# Side-chain replacements in a minibinder against a stress-response A/B barrel protein

The target was a bacterial stress-response A/B barrel domain-containing protein.

Target sequence: MIRHTVVFSLKHEPHSLETKRFLHDAKKILTGIKGVAHFEQLRQVSPKNDYQFGFSMEFADQAAYTRYNEHPDHVAFVRDRWVPEVEKFLEIDYVPLGFG

Starting binder sequence: SLVDEMERRARAGDFRAALALAREIIREMSRVDDEEVRNKLATARTIANAARGALRLVEAGDPRGAELFRFLAEQLYDRLREIDEVIEEIRRQ

Predicted starting complex, target first:
């Protein structure tokens, strides 16, 4: 299992209609892609960084994650929404610590 | 430059070579220890991964693939040029 997370800030004002549309559209588009599990949209509450929002989701394995990244709906989302509207982001992906 | 060569190959329809060059350029740029470079590379990597998806569409015969690739390659070229300028400015300091 891979847990894919991203923290990000939009070029839009945090409480704007444009932000609400981005978050709504992102959830609709990304959860429509096969293999996305436990999708969550998150709001930042820590004073220790300036990222505004987060996404969290899971994939069964690397193959599922690769298919997600290369899915035509994801490719179009990157082209049309992510690149134009995201100011900055940090992606952190995890696997469980399975040493035992 | 390798960035200009990547653009030339993408315009000529040599998508696999363009993507391979882009990934090599990103790898080399990632050696620079700078926050602005790291932030811009995150976007460049995202675009490159999407371009790989567009390439797979081309290889599968999907008519959307070439247009998607060319658009993403233009976005990638612009971002890599920006990063190149940031790196050059760092080196002048």
């Amino acid at each position: 299992m891979i847990r894919h997370t991203v923290v990000f800030s939009l070029k839009h004002e945090p409480h704007s209609l444009e932000t609400k549309r981005f978050l709504h559209d992102a959830k609709k588009i990304l959860t429509g892609i096969k293999g996305v599990a436990h999708f969550e949209q998150l709001r930042q509450v820590s004073p220790k960084n300036d990222y505004q929002f987060g996404f969290s989701m899971e994939f069964a394995d690397q193959a599922a994650y690769t298919r997600y990244n290369e899915h035509p709906d994801h490719v179009a989302f990157v082209r049309d929404r992510w690149v134009p509207e995201v100011e900055k982001f940090l992606e952190i992906d995890y696997v469980p610590l399975g040493f035992g | 430059s390798l960035v200009d060569e990547m653009e030339r190959r993408a315009r000529a329809g040599d998508f696999r070579a363009a993507l391979a060059l882009a990934r090599e350029i990103i790898r080399e740029m990632s050696r620079v220890d700078d926050e602005e470079v790291r932030n811009k590379l995150a976007t460049a990597r995202t675009i490159a991964n999407a371009a790989r998806g567009a390439l797979r569409l081309v290889e599968a015969g999907d008519p959307r693939g070439a247009e998607l690739f060319r658009f993403l390659a233009e976005q990638l070229y612009d971002r890599l040029r920006e990063i190149d300028e940031v790196i050059e400015e760092i080196r002048r300091q």

All structures and binding outcomes described here were computed, not measured.

## 1. R64→F

Taken on its own, R64→F appeared to strongly disfavor predicted binding. R64, on binder helix 4, had only grazed target P72, yet with phenylalanine the binder could not be placed reliably on the target. So light a contact did not explain so large a loss. The starting sequence remained the working design.

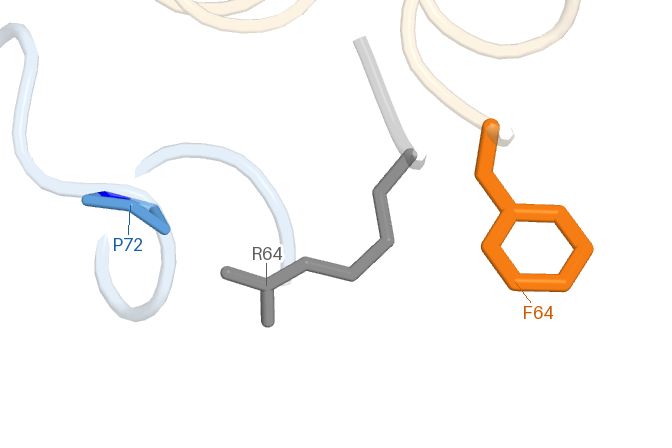
R64→F near target P72, with the old side chain in gray, the new one in orange and the target in blue. The close-ups each come from a single predicted structure, whose polar contacts are dashed; a bond that most other predictions lack is treated as absent in the text.

## 2. T46→F/G53→H

Given T46→F/G53→H, the binder was expected to bind far worse than the working design. On binder helix 3, T46 had rested against target V78, while G53 had skimmed target E70 and V75. The mutant gave no dependable complex and was dropped. Either ring may have been too bulky for the space between the proteins.

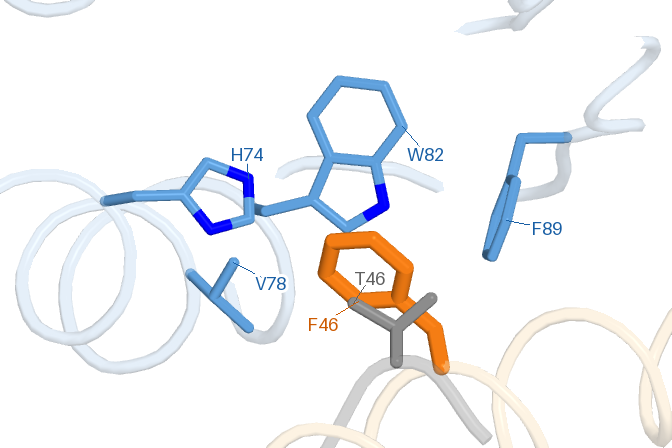
T46→F among target H74, V78, W82 and F89.

## 3. F71→A/L72→K

Compared with the working design, the binder carrying F71→A/L72→K showed a large loss of predicted affinity. Both helix 4 residues had lain against target R79, and the mutant had no convincing binding mode. Alanine removed a broad contact surface and lysine brought positive charge toward an arginine, so either could have been responsible. Neither was kept.

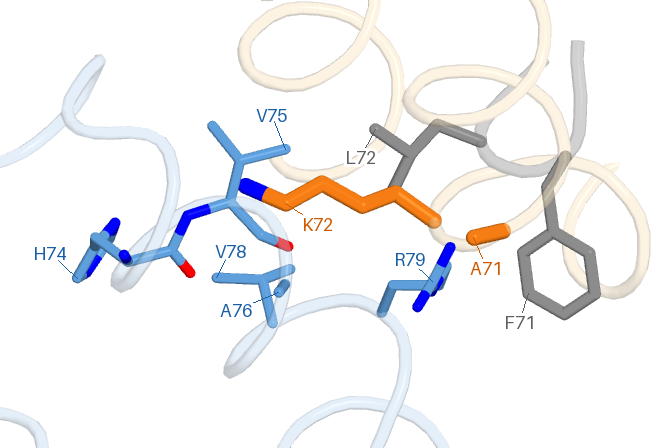
F71→A/L72→K laid onto the working design's pose, near target V75, V78 and R79.

## 4. A50→E/R52→Y

Predicted binding after A50→E/R52→Y was sharply reduced, and the pair was discarded. On helix 3, A50 had sat against target V78 and R52 had just reached target E70. The mutant's placement was uncertain. Burying a carboxylate beside valine was a plausible cost, although the tyrosine may also have contributed.

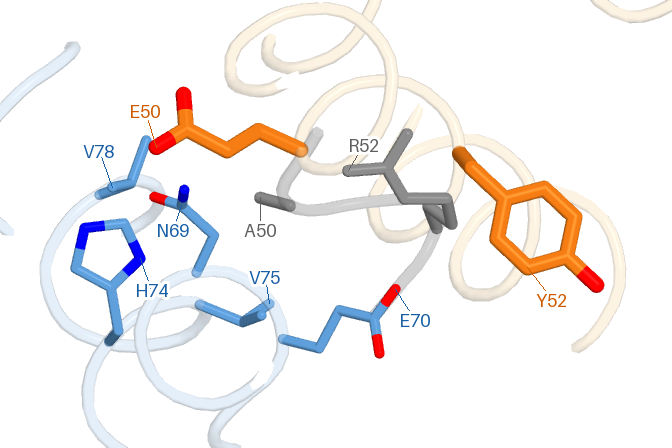
A50→E/R52→Y beside target E70, V75 and V78.

## 5. A54→V/L68→D

The modelled interface for A54→V/L68→D was much worse than that of the working design, which stayed unchanged. Binder A54 had brushed target V75, and binder L68 had covered target V75 and R79. No reliable arrangement emerged. Aspartate might attract the arginine, but it would make a poor neighbor for V75, and the added valine may have crowded the same spot.

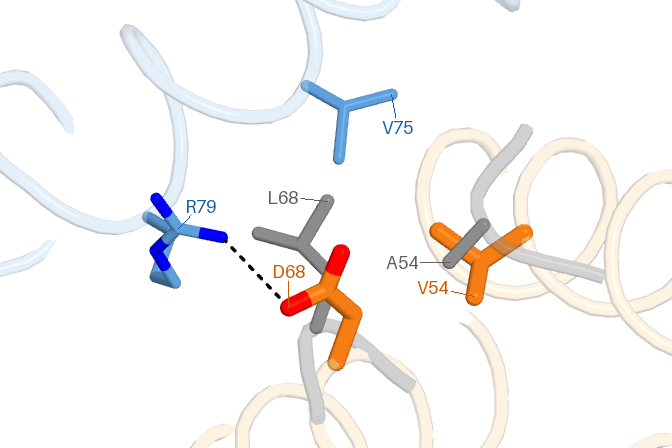
A54→V/L68→D with target V75 and R79.

## 6. A50→I/G53→K

Taken together, A50→I/G53→K appeared to weigh heavily against predicted binding. Binder A50 had met target V78, and binder G53 had lightly touched target E70 and V75. The mutant could not be positioned with confidence and was set aside. Small residues let helices approach closely, so enlarging these two may have held helix 3 away from the target.

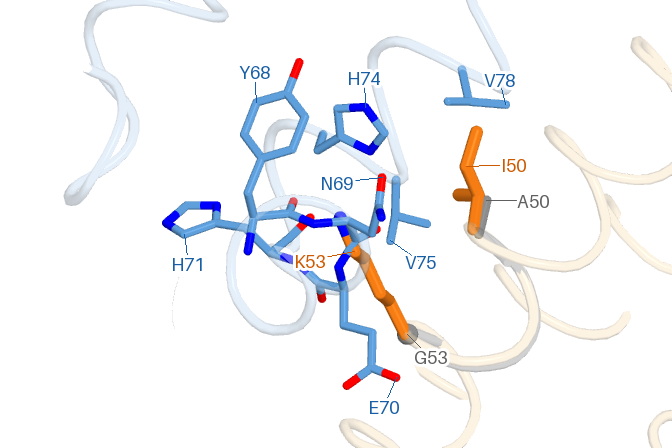
A50→I/G53→K superimposed on the working design's pose, near target E70, V75 and V78.

## 7. A54→Y/L57→F

With A54→Y/L57→F, the binder was predicted to bind much more weakly. On helix 3, A54 had made glancing contact with target V75, and L57 had leaned on target P72. No trustworthy complex was obtained, perhaps because one or both aromatic rings lacked room. The working design was retained.

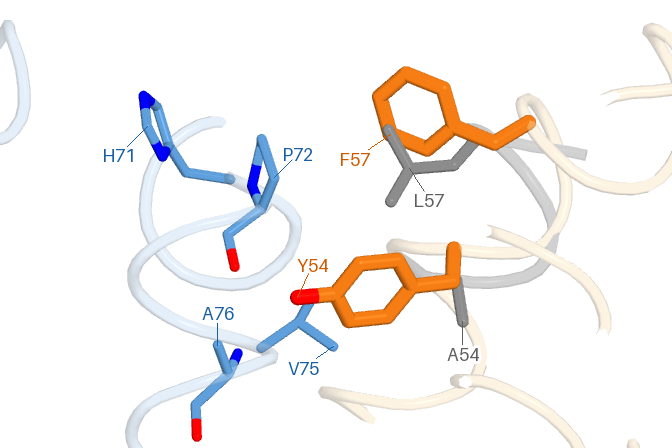
A54→Y/L57→F laid onto the working design's pose, beside target P72 and V75.

## 8. T43→M

Relative to the working design, the T43→M mutant showed a large gain in predicted affinity. T43, on helix 3, had scarcely reached target F89, whereas methionine nestled against target W82, V83 and F89. Its long, flexible, nonpolar side chain probably filled a hydrophobic patch that threonine was too short to cover. Binder R79 also gained a hydrogen bond to the backbone of target V83. This mutant became the working design.

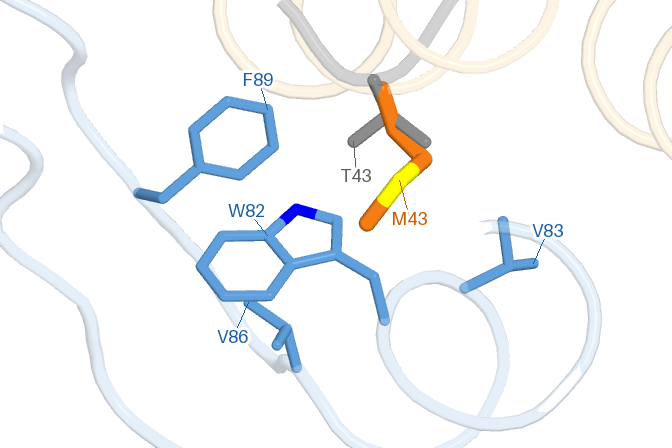
T43→M with target W82, V83, V86 and F89.

## 9. R64→Y

Computed binding after R64→Y was greatly reduced, so arginine stayed. In the working design, binder R64 had rested on target P72, but tyrosine made no consistent contact. Binder L57 also lost its packing with target P72, as did binder Q75 with target V83, although binder R52 gained packing with target E70. These scattered changes suggested that an aromatic residue here disturbed how the whole binder sat.

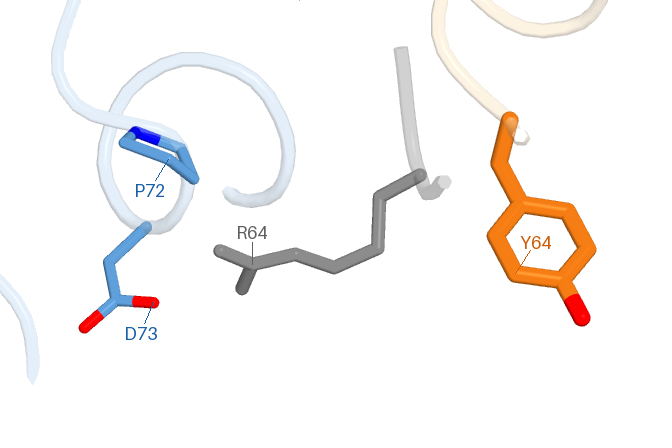
R64→Y near target P72 and D73.

## 10. L72→G

The modelled interface for L72→G was about as good as that of the working design. Binder L72 had lain against target R79, and glycine kept no lasting contact. The leucine's packing therefore seemed to contribute little, a reminder that a visible contact need not be an important one. The replacement was not adopted.

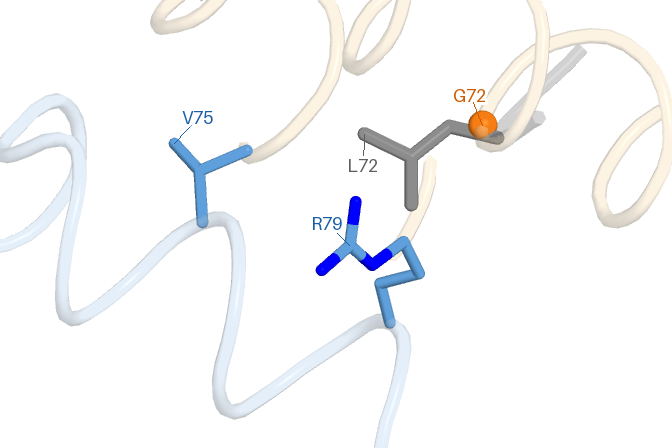
L72→G beside target V75 and R79.

## 11. A42→L/A50→E

As a pair, A42→L/A50→E appeared highly unfavorable for predicted binding and was rejected. Binder A42 had fitted against target F89, and binder A50 against target V75 and V78. The mutant had no well-defined placement. A charge between two valines was again suspect, but leucine could equally have crowded F89.

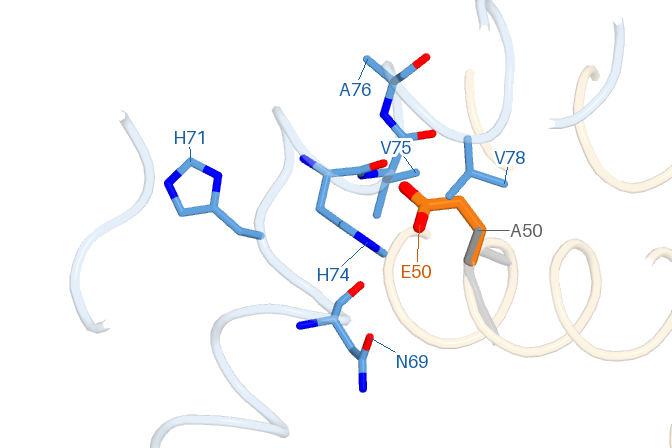
A50→E laid onto the working design's pose, near target H74, V75 and V78.

## 12. T46→I/L68→Q

Given T46→I/L68→Q, the binder was expected to bind about as well as before. Isoleucine kept the threonine's contact with target V78 and added target F89. Binder L68 had covered target V75, A76 and R79, whereas glutamine only skimmed target P72, V75 and R79. A gain may have offset a loss, or both replacements may have mattered little. Neither was carried forward.

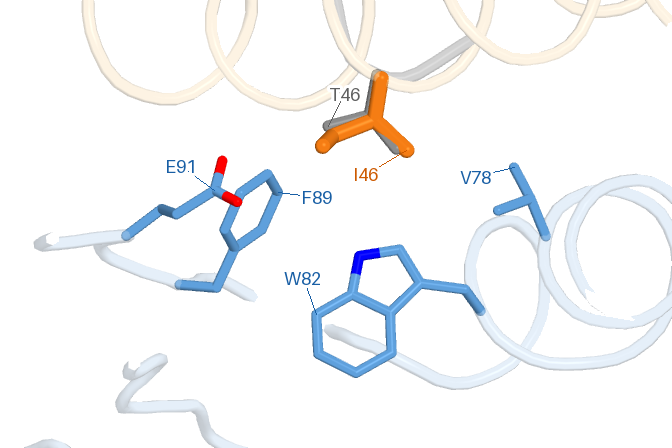
T46→I with target V78, W82 and F89.

## 13. A42→V

Against the working design, the binder carrying A42→V showed a steep drop in predicted affinity. Alanine had sat directly against target F89, and with valine no credible complex emerged. The branched side chain probably needed more room than the ring allowed, and valine also favors helices less than alanine does. Binder A42 was kept.

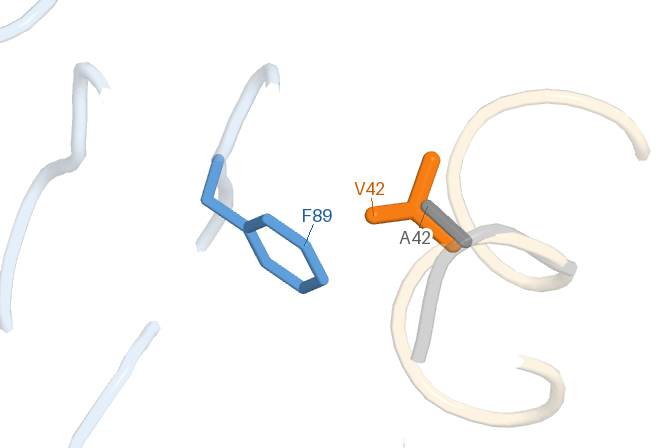
A42→V superimposed on the working design's pose, next to target F89.

## 14. L57→M/R79→V

Predicted binding after L57→M/R79→V was greatly improved, and both replacements entered the working design. Methionine lay against target P72, as leucine had. Binder R79, on helix 4, had hydrogen-bonded to the backbone of target V83 but had also sat near the like charge of target K11. Valine made no persistent contact. Relief of that repulsion, a better fit over the proline, or both may have outweighed the lost hydrogen bond.

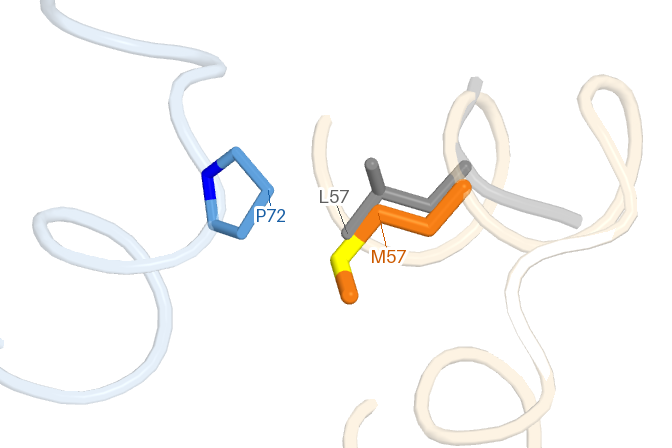
L57→M beside target P72.

## 15. L68→K

The modelled interface for L68→K was worse than that of the working design, so leucine remained. Binder L68 had packed against target V75 and R79. Lysine gave up that packing and placed a positive charge near the same arginine, probably adding repulsion to the loss of nonpolar contact.

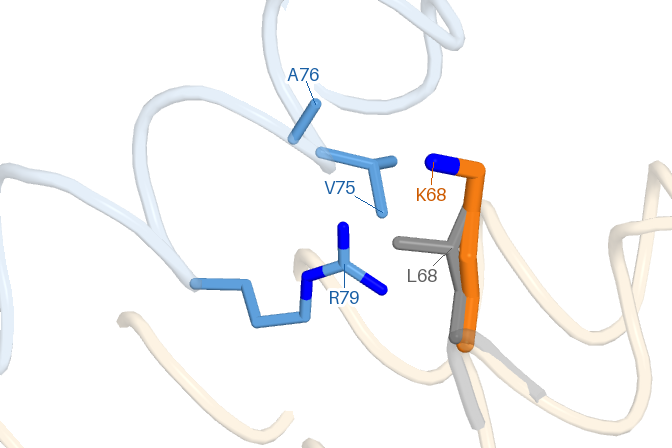
L68→K with target V75, A76 and R79.

## 16. F71→D/L80→K

Taken together, F71→D/L80→K appeared to favor predicted binding, and the mutant became the working design. Aspartate preserved the phenylalanine's packing against target R79 and added a salt bridge to it, while binder L68 gained contact with target A76. Binder position 80, also on helix 4, had no stable target contact before or after. The charge pairing was the likelier explanation, but the two replacements were not tested separately.

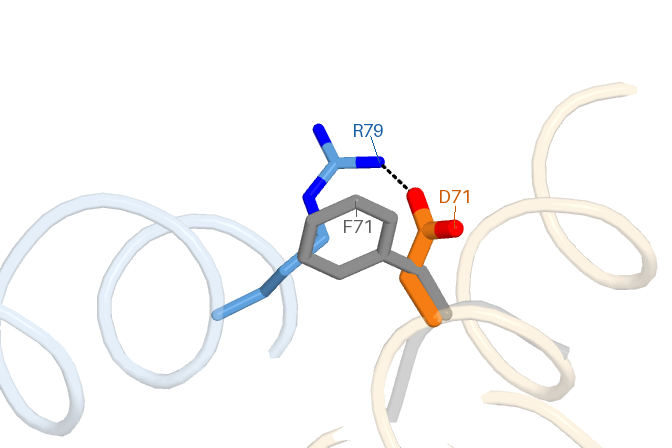
F71→D next to target R79.

## 17. L72→K

With L72→K, the binder was predicted to bind far worse, and the mutant was dropped. Leucine had rested against target R79, whereas lysine left the binder without a reliable placement. Because glycine had been tolerated here, lost packing seemed an insufficient reason. Repulsion from the target arginine was more plausible.

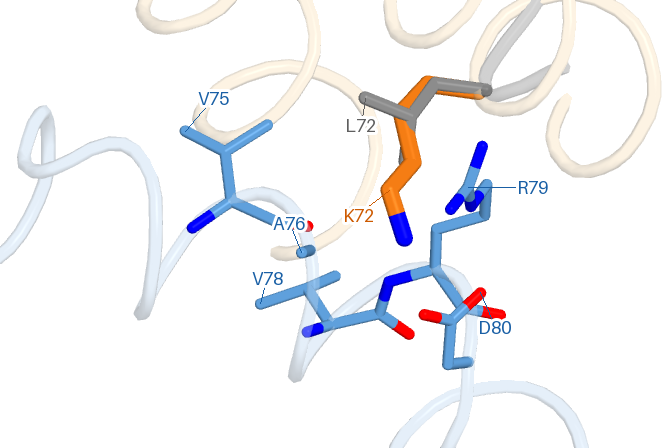
L72→K laid onto the working design's pose, near target V75, V78 and R79.

## 18. R52→Y/L72→F

Compared with the working design, the R52→Y/L72→F mutant showed essentially no change in predicted affinity and was not adopted. Phenylalanine extended the leucine's contact with target R79 to target V75 and V78. Tyrosine, however, traded a salt bridge with target E70 for a faint touch. Binder T46, R56 and L68 also lost packing with target V78, E70 and V75, respectively, so gains and losses may have cancelled.

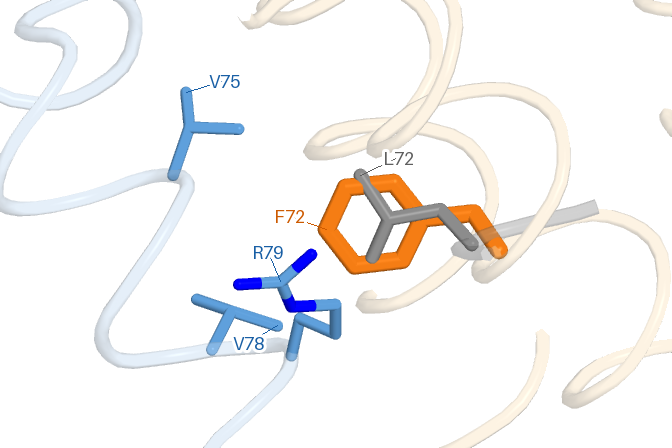
L72→F among target V75, V78 and R79.

## The final design

The best design came from mutant 16 and carried T43→M/L57→M/F71→D/R79→V/L80→K. It was predicted to bind far better than the starting binder, and its interface was modelled with confidence.

Final binder sequence: SLVDEMERRARAGDFRAALALAREIIREMSRVDDEEVRNKLAMARTIANAARGALRMVEAGDPRGAELFRDLAEQLYDVKREIDEVIEEIRRQ

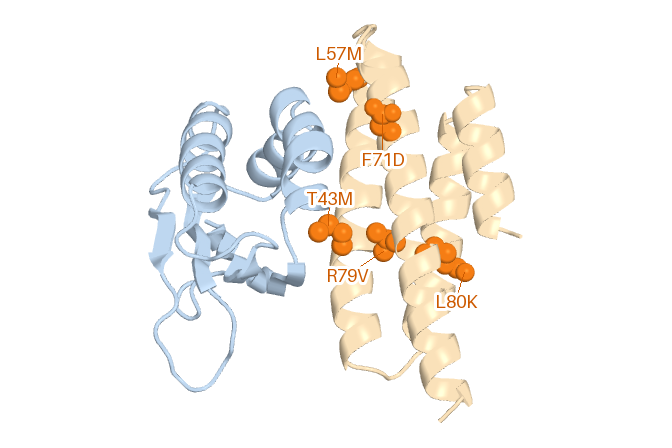
The whole final complex, with the target in pale blue, the binder in pale orange and the side chains that differ from the start as orange spheres.

## What this target wants from a binder

The predictions favored a nonpolar face on binder helix 3, running from target P72 across V75 and V78 to W82, V83, V86 and F89. The clearest single gain came from methionine at binder position 43, which reached the last four of these in the final design. Binder T46, I47 and M57 covered target V78, V83 and P72, respectively. Alanine was preferred at binder position 42, against target F89. Small residues also seemed best at binder positions 50, 53 and 54, although these were only changed in pairs.

Around that face, the predictions favored complementary charge. Binder R52 and R56 formed salt bridges with target E70. On helix 4, binder L68, D71, L72 and Q75 surrounded target R79 with nonpolar packing, a salt bridge and a hydrogen bond to its backbone. A neutral residue at binder position 79, where arginine had sat near target K11, was part of another favorable pair.

The predictions argued against lysine at binder positions 68 and 72, aromatic rings in place of binder R64, and added bulk or buried charge where helix 3 approached the target through small side chains.